The target is an Lrp/AsnC family transcriptional regulator from Candidatus Verstraetearchaeota.

Here is its sequence: MHLVVLINADKTSVLDIVNEIEKIPAVLEVFPTFGRFDIVAFFSVNNLSEVKSLLNKISSLKGVIRMEELLEI

And here is the starting minibinder: SSKFVEAFRAFMKIMKKNGLDEENGDAIVIAFIKIFSEARKMKAQGASDEDLEKVIKEELGIEDPKVLKELRDVFKENA

A model of the two together, with the target as the first chain:
Amino acid sequence: MHLVVLINADKTSVLDIVNEIEKIPAVLEVFPTFGRFDIVAFFSVNNLSEVKSLLNKISSLKGVIRMEELLEI
Amino acid sequence: SSKFVEAFRAFMKIMKKNGLDEENGDAIVIAFIKIFSEARKMKAQGASDEDLEKVIKEELGIEDPKVLKELRDVFKENA
């Protein structure tokens, strides 16, 4: 299953956050974007425990203001 | 799994090529996820190509038949 995370971030932190997310083994794709959110990240996940762990990790990154997630099953 | 990312990359390429990747990129990503999920359900139910094109048209507001067919093929191949 796939987890999609839409991230709003402090403008000066966007590239640092992208770099940190790229280090996460479950990541499939991460890139800056335009619009209501600043970053889009895609993950391959096996269960809801991994989803919770990933969301907690991402929300803890410096400069993350808010995030929304979508789970594709 | 890799089909989801392949579909997304092909989807974004078509959108960008046709000037449809508006400055509101999150709305396009949300639309992609909805269409991909619906395409999987429709494939399991044996829905037609025309049914899939209708979903794409409704979610993205695209009227150009050539673009609709290109997008349909992405979702049909990868969902």

Every structure and every change in binding that follows is computed, and none has been measured in the laboratory.

We begin with Phe4→Glu/Glu23→Gln, in the binder's first helix and the loop after it. The starting design has no reliable placement on the target, so we cannot say what either residue touches. The pair, compared with the start, produces looser predicted binding. The variant cannot be placed reliably either, so contacts offer no explanation, and the start remains our working design.

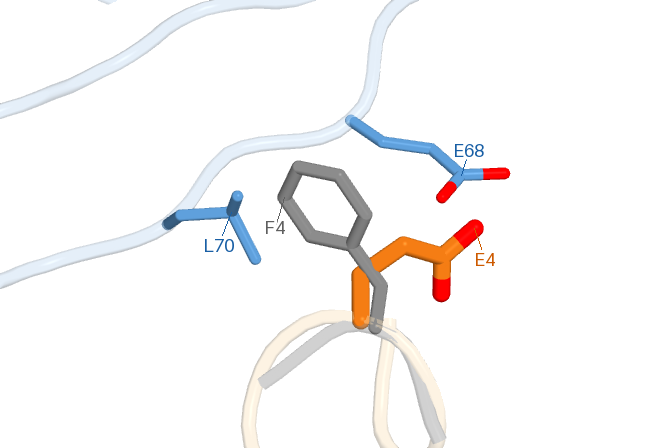
Phe4→Glu with the old binder laid onto the new pose, showing the old side chain in gray, the new one in orange, and target Glu68 and Leu70 in blue. Here and below, any dashes link polar atoms that lie close in one sampled model; the discussion ignores those that don't recur across predictions.

Round two is Arg9→Gln, removing a positive charge from helix 1, with partners again unknown. According to the structural model, the mutation leaves binding about where it was. The docking is still uncertain, and we keep arginine.

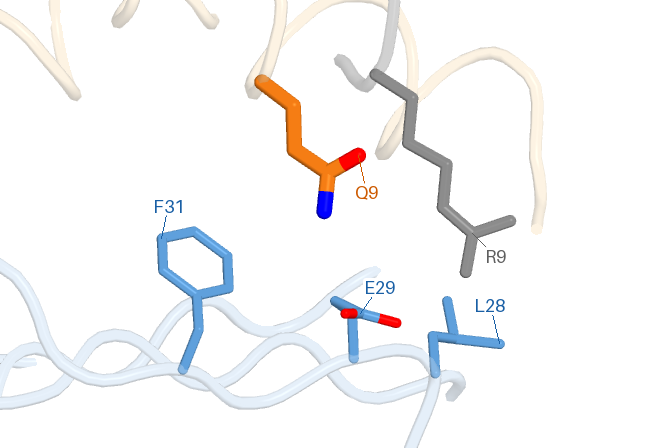
Arg9→Gln, with target Leu28, Glu29 and Phe31.

Now consider Val5→Asp, which puts an acid in place of a small hydrophobic residue on helix 1. It tends to worsen predicted binding. Without a trustworthy pose for either version we cannot say why, and valine stays.

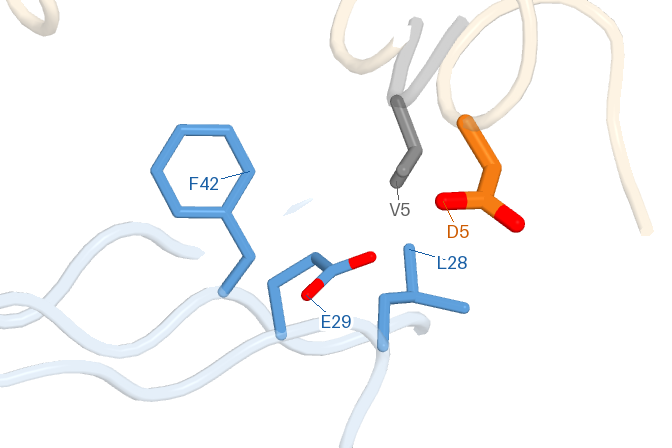
Val5→Asp, with target Leu28, Glu29 and Phe42.

Moving to helix 2, Val29→Met lengthens a side chain whose contacts are also undetermined. It leaves us with a weaker predicted binder. There is still no settled interface to interpret, so we set it aside.

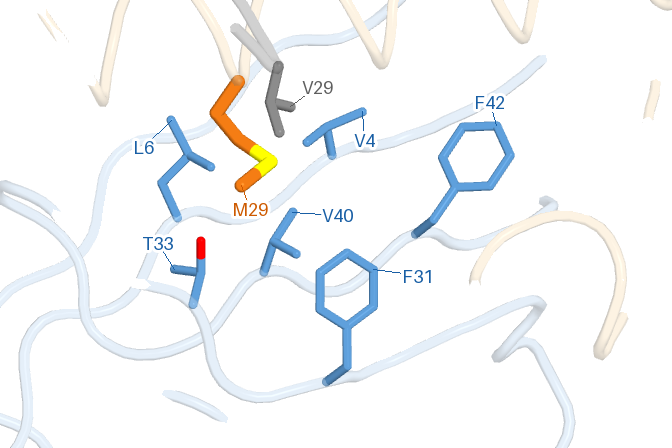
Val29→Met, with target residues including Phe31, Val40 and Phe42.

Round five, Ile33→Val, trims one carbon from helix 2, at another position with no known partners. The prediction flags a possible affinity gain, and this becomes the working design. The binder now has a credible pose, with its Val33 against Leu70 and Glu72 on a target strand. Perhaps the shorter side chain lets the helix settle onto the sheet, though we have no dependable earlier pose for comparison.

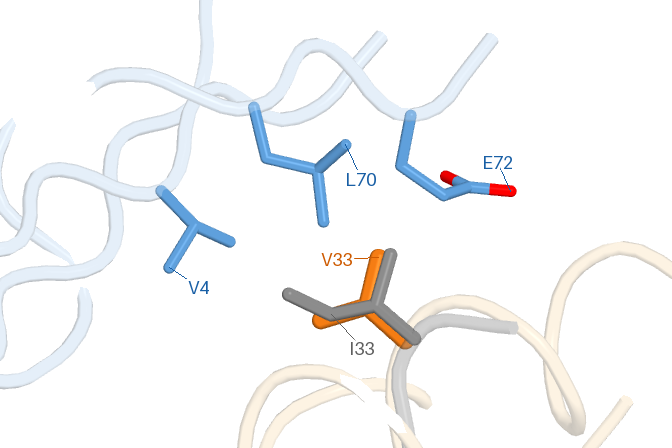
Ile33→Val, with target Val4, Leu70 and Glu72.

The Phe4→Met/Arg40→Gln variant is built from that design. Binder Phe4 rests on target His2, Val4, Phe42 and Glu72, while Arg40, on helix 2, makes a salt bridge to target Glu72 and a hydrogen bond to the backbone of Ile73. The variant is predicted to be much the weaker binder. Its placement becomes uncertain again. Losing either the broad ring or the charge could be responsible, and we keep both.

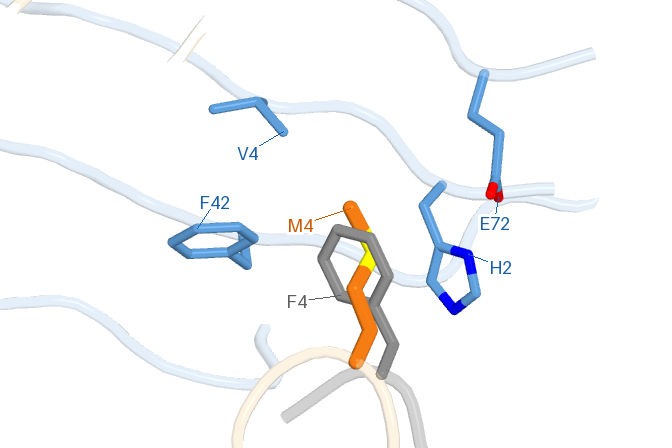
Phe4→Met, with target His2, Val4, Phe42 and Glu72.

Next comes Phe8→Ser/Asp26→Ala. Phe8, on binder helix 1, lies against target Phe31 and Phe42. Asp26, on helix 2, meets the target loop at Arg36 and Phe37, pairing with the arginine's charge and hydrogen bonding to its backbone. Compared with the working design, these mutations produce far looser predicted binding. No reliable pose survives, plausibly because aromatic packing and polar bonds are stripped away together, and neither mutation is kept.

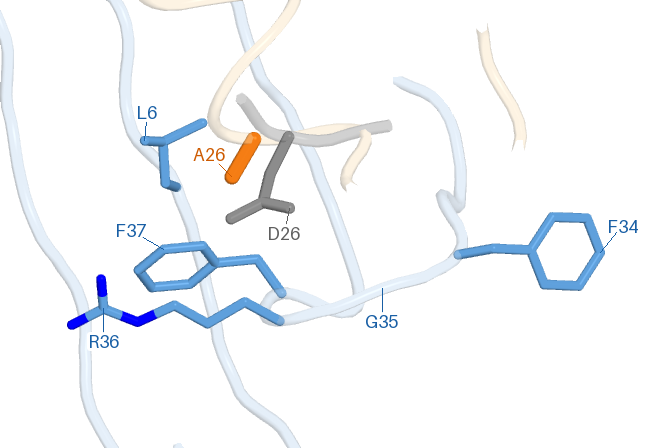
Asp26→Ala, with target Leu6 and the loop from Phe34 to Phe37.

Round eight is Ser2→Asp/Arg40→Lys/Lys54→Glu. Ser2, just ahead of binder helix 1, grazes target Leu28; Arg40 holds target Glu72 and Ile73; and Lys54, on helix 3, has no lasting contact. According to the model, the combination increases binding, and we carry all three forward.

Binder Asp2 now leans on target His2 and hydrogen bonds to it. Lys40 preserves the arginine's interactions, while binder Val33 loses touch with target Glu72. The new hydrogen bond is a plausible contributor, but no mutation here is tested alone.

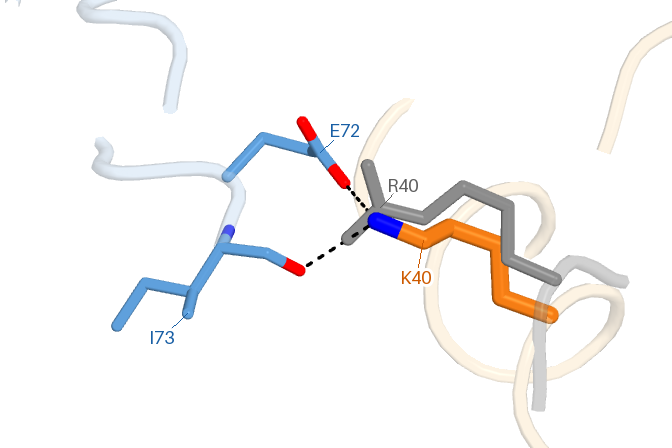
Arg40→Lys, with target Glu72 and Ile73.

Consider next Gly25→Ile/Ser37→Asn. Gly25, in the binder loop before helix 2, shares a backbone hydrogen bond with target Phe34, and Ser37, on that helix, brushes target Glu72. The pair tends to leave predicted binding alone. Ile25 trades its hydrogen bond for packing against target Thr33, while binder Asn37 and Asp26 gain hydrogen bonds to the target backbone at Leu71 and Phe37, respectively. Gains and losses may cancel, and the working design stands.

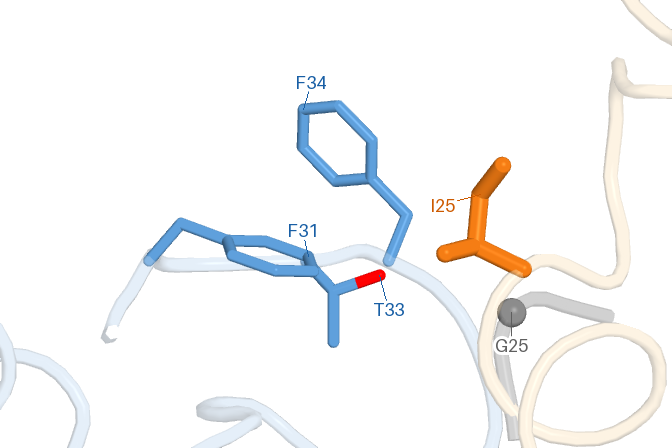
Gly25→Ile, with target Phe31, Thr33 and Phe34.

Round ten changes only that glycine, with its backbone bond to target Phe34. Gly25→Ser leaves us with a stronger predicted binder, and we adopt it. The serine itself only skims Phe34, but its neighbors adjust. Binder Asp26 gains a hydrogen bond to the backbone of target Phe37 and loses its salt bridge to Arg36, and binder Val29 shifts from target Val40 to Phe31. The benefit may come from how the loop sits, since serine is less flexible than glycine yet adds little bulk.

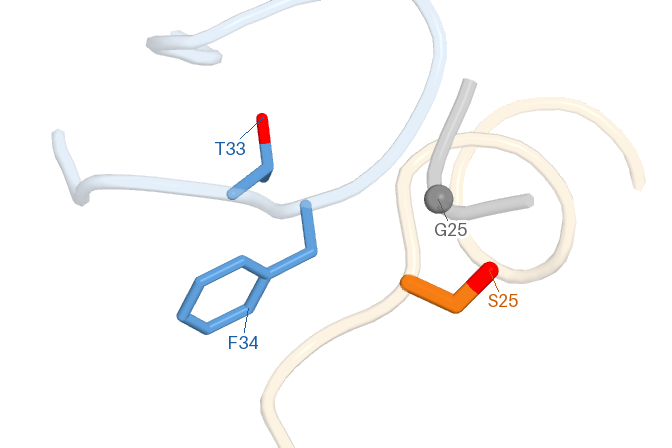
Gly25→Ser, with target Thr33 and Phe34.

Now take Phe8→Val/Arg9→Lys/Lys40→Phe. Binder Phe8 sits against target Phe31 and Phe42, while Arg9 and Lys40 form salt bridges with target Glu29 and Glu72, respectively. Here the prediction flags a large loss of affinity. The binder no longer docks convincingly, and the variant is dropped. Valine probably cannot cover what the ring did, and phenylalanine cannot pair with an acid, but we cannot apportion the blame.

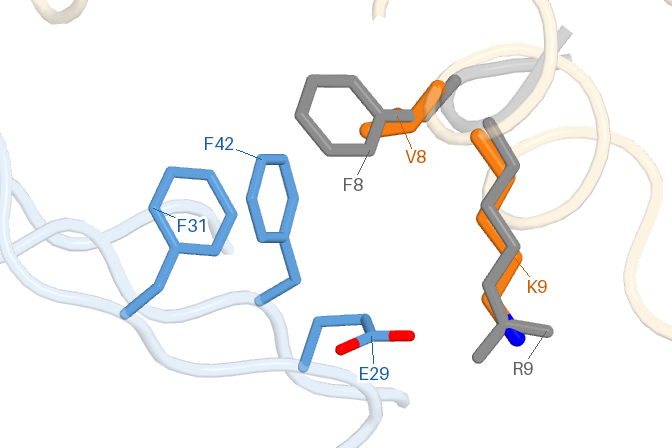
Phe8→Val/Arg9→Lys, with target Glu29, Phe31 and Phe42.

The Arg9→Lys variant, built from the same working design, isolates the residue that pairs with target Glu29. It is predicted to be neither appreciably stronger nor weaker. Lysine keeps the salt bridge, suggesting that either positive side chain serves, and pointing to the other two mutations for the previous loss. We stay with arginine.

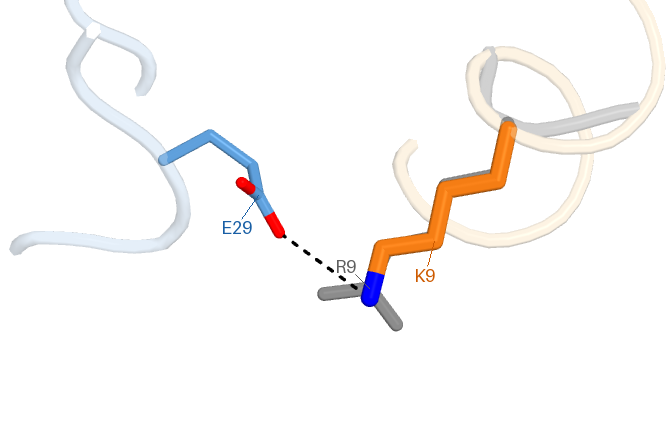
Arg9→Lys, with target Glu29.

Round thirteen is Ser25→Phe, placing a large ring where the binder's serine lightly touches target Phe34. Against the working design, it produces far looser computed binding. The ring does find target Thr33 and Val40, but binder Asp26 loses its backbone hydrogen bond to target Phe34, and binder Val29 comes off target Phe31. The added bulk seems to displace its neighbors, so serine stays.

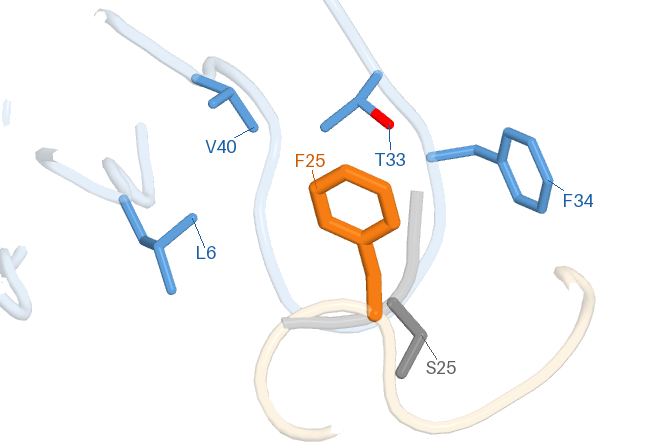
Ser25→Phe with the old binder laid onto the new pose, alongside target Leu6, Thr33, Phe34 and Val40.

We turn to Asp2→His/Asn24→Val/Lys40→Asn. Binder Asp2 hydrogen bonds to target His2, Asn24 in the binder loop pairs backbones with target Phe34, and Lys40 holds target Glu72 and Ile73. In the model, these mutations sharply decrease binding, and none is kept.

The new histidine only grazes target Leu28. Val24 touches target Phe31 but gives up the backbone bond, and Asn40 is left with just a hydrogen bond to target Glu72. Binder Val29 regains target Val40, while binder Val5 loses target Glu29. The likely cost is the loss of polar anchors across the interface.

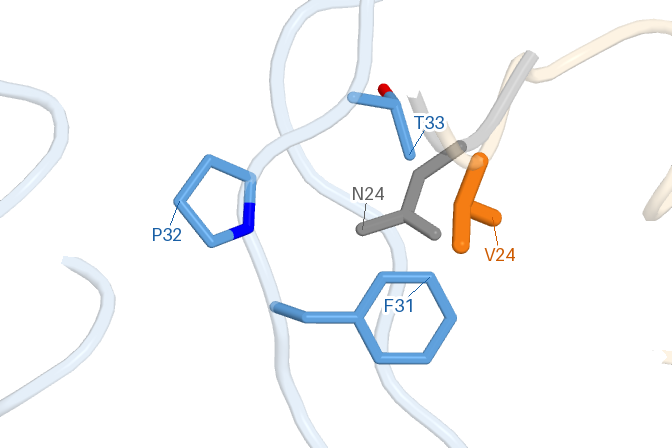
Asn24→Val, with target Phe31, Pro32 and Thr33.

Consider Ser25→Leu, again at the binder loop residue that skims target Phe34. It tends to worsen predicted binding, and we keep serine. Leucine rests against target Phe31 and Thr33 and even makes a backbone hydrogen bond with Phe34, so the contacts do not explain the loss. Taken with isoleucine and phenylalanine, it suggests that hydrophobic bulk brings no net benefit here.

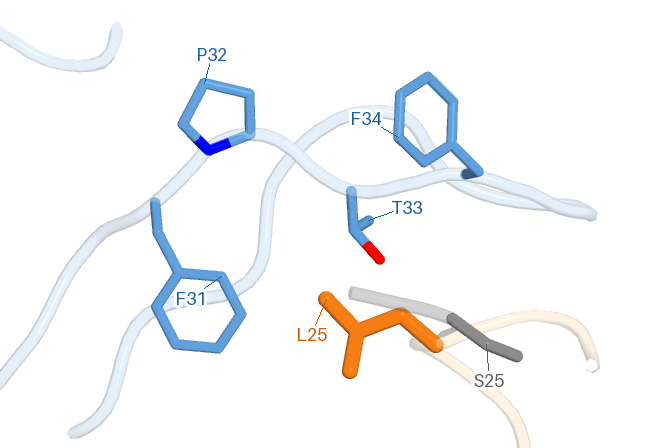
Ser25→Leu, with target Phe31, Pro32, Thr33 and Phe34.

Round sixteen is Phe11→Met/Asp26→Ser. Phe11, on binder helix 1, has no consistent target contact. Binder Asp26 pairs backbones with target Phe34, lies against Gly35, and hydrogen bonds to the backbone of Arg36 and Phe37. The mutations leave us with a stronger predicted binder, and both join the working design.

Met11 also stays off the target. Ser26 keeps the backbone pairing, hydrogen bonds to the backbone of target Phe34 and Arg36, and nestles against Phe37. Binder Asn24 and Val29 pick up target Phe31 and Val40, respectively. A small hydroxyl may fit this loop better than a carboxylate while offering bonds that the earlier alanine could not, though an indirect effect of Met11 remains possible.

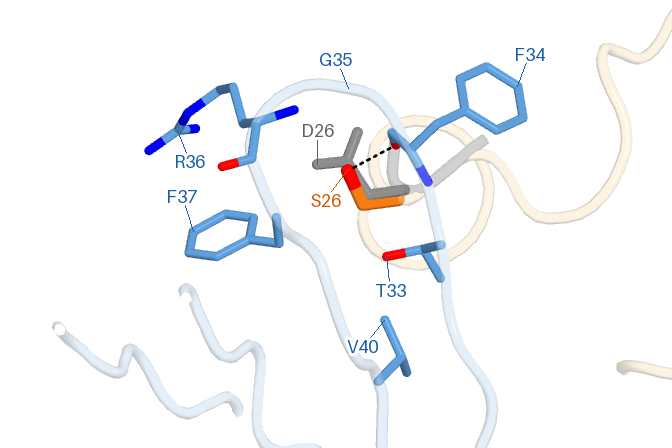
Asp26→Ser, with target Val40 and the loop from Thr33 to Phe37.

Next is Lys3→Pro/Ser37→Asn. Lys3, early in binder helix 1, has no regular partner on the target, and binder Ser37 brushes target Glu72. The prediction flags little or no change in affinity. Proline makes no lasting contact either, Asn37 again hydrogen bonds to the backbone of target Leu71, and binder Ile30 reaches target Phe37. The new bond may simply replace one to water, which would fit both rounds with Asn37. We take neither mutation.

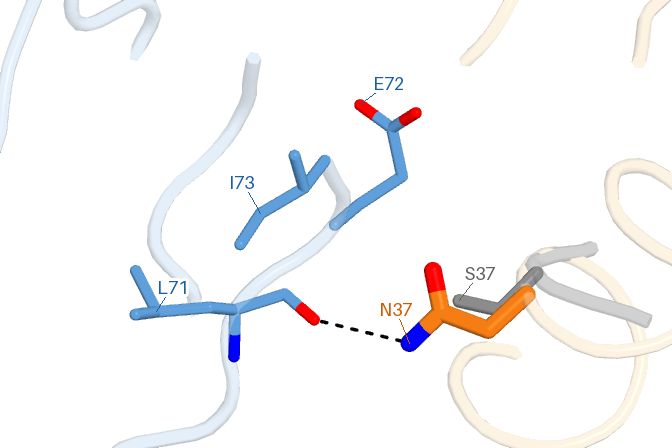
Ser37→Asn, with target Leu71, Glu72 and Ile73.

The Phe4→Ser/Glu23→Tyr/Ile30→Leu variant comes from the same working design. Binder Phe4 covers target His2, Val4, Phe42 and Glu72; Glu23, in the binder loop, just reaches target Phe34; and Ile30, on helix 2, rests on target Leu6. The variant is predicted to be by far the weaker binder, and is discarded. It has no dependable pose. Losing the ring is a reasonable suspect, since every variant lacking binder Phe4 fares worse, although each carries other mutations too.

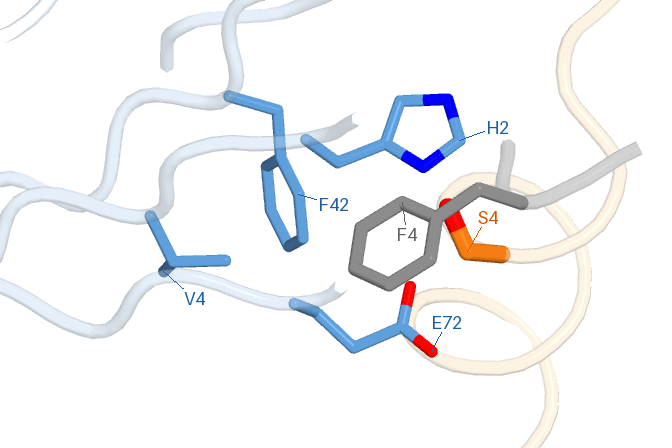
Phe4→Ser, with target His2, Val4, Phe42 and Glu72.

So the best design is the one from round sixteen, carrying Ser2→Asp/Phe11→Met/Gly25→Ser/Asp26→Ser/Ile33→Val/Arg40→Lys/Lys54→Glu. Its interface is confidently modeled, and it is predicted to bind far better than the start.

Here is its sequence: SDKFVEAFRAMMKIMKKNGLDEENSSAIVIAFVKIFSEAKKMKAQGASDEDLEEVIKEELGIEDPKVLKELRDVFKENA

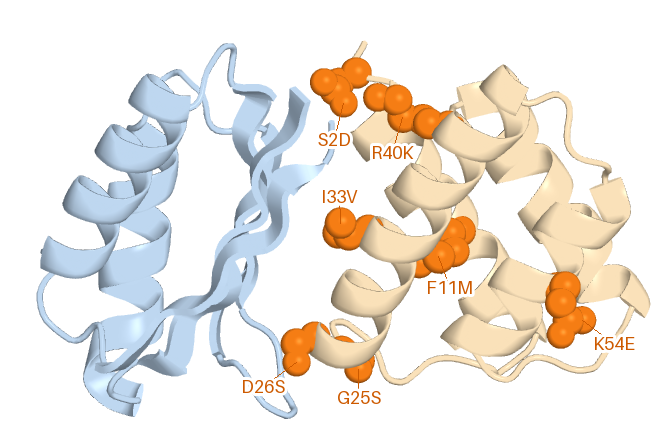
The whole final complex, with the target in pale blue, the binder in pale orange, and side chains that differ from the start as orange spheres.

What does this target want from a binder? Over its sheet, the predictions favor hydrophobic cover from two helices. Helix 1 supplies rings at positions 4 and 8, both meeting target Phe42, and a valine at 5. Helix 2 supplies Val29, Ile30, Val33 and Phe36, with valine preferred to isoleucine at 33.

Around that patch, they favor complementary polar groups: arginine or lysine at binder positions 9 and 40, facing target Glu29 and Glu72, and possibly aspartate at 2, facing target His2. Along the target loop from Thr33 to Phe37, they favor backbone hydrogen bonds from binder positions 24 and 26 and small polar side chains at 25 and 26, with the most direct evidence for serine at 25.

What the predictions discourage is hydrophobic bulk at binder position 25 and, judging from combined mutations, removing the rings at 4 and 8 or the charge at 40. Aspartate at 5 and methionine at 29 also fare poorly, at least in the starting design. On this surface, a small residue that lets its neighbors settle can be worth more than a large one that touches more of the target.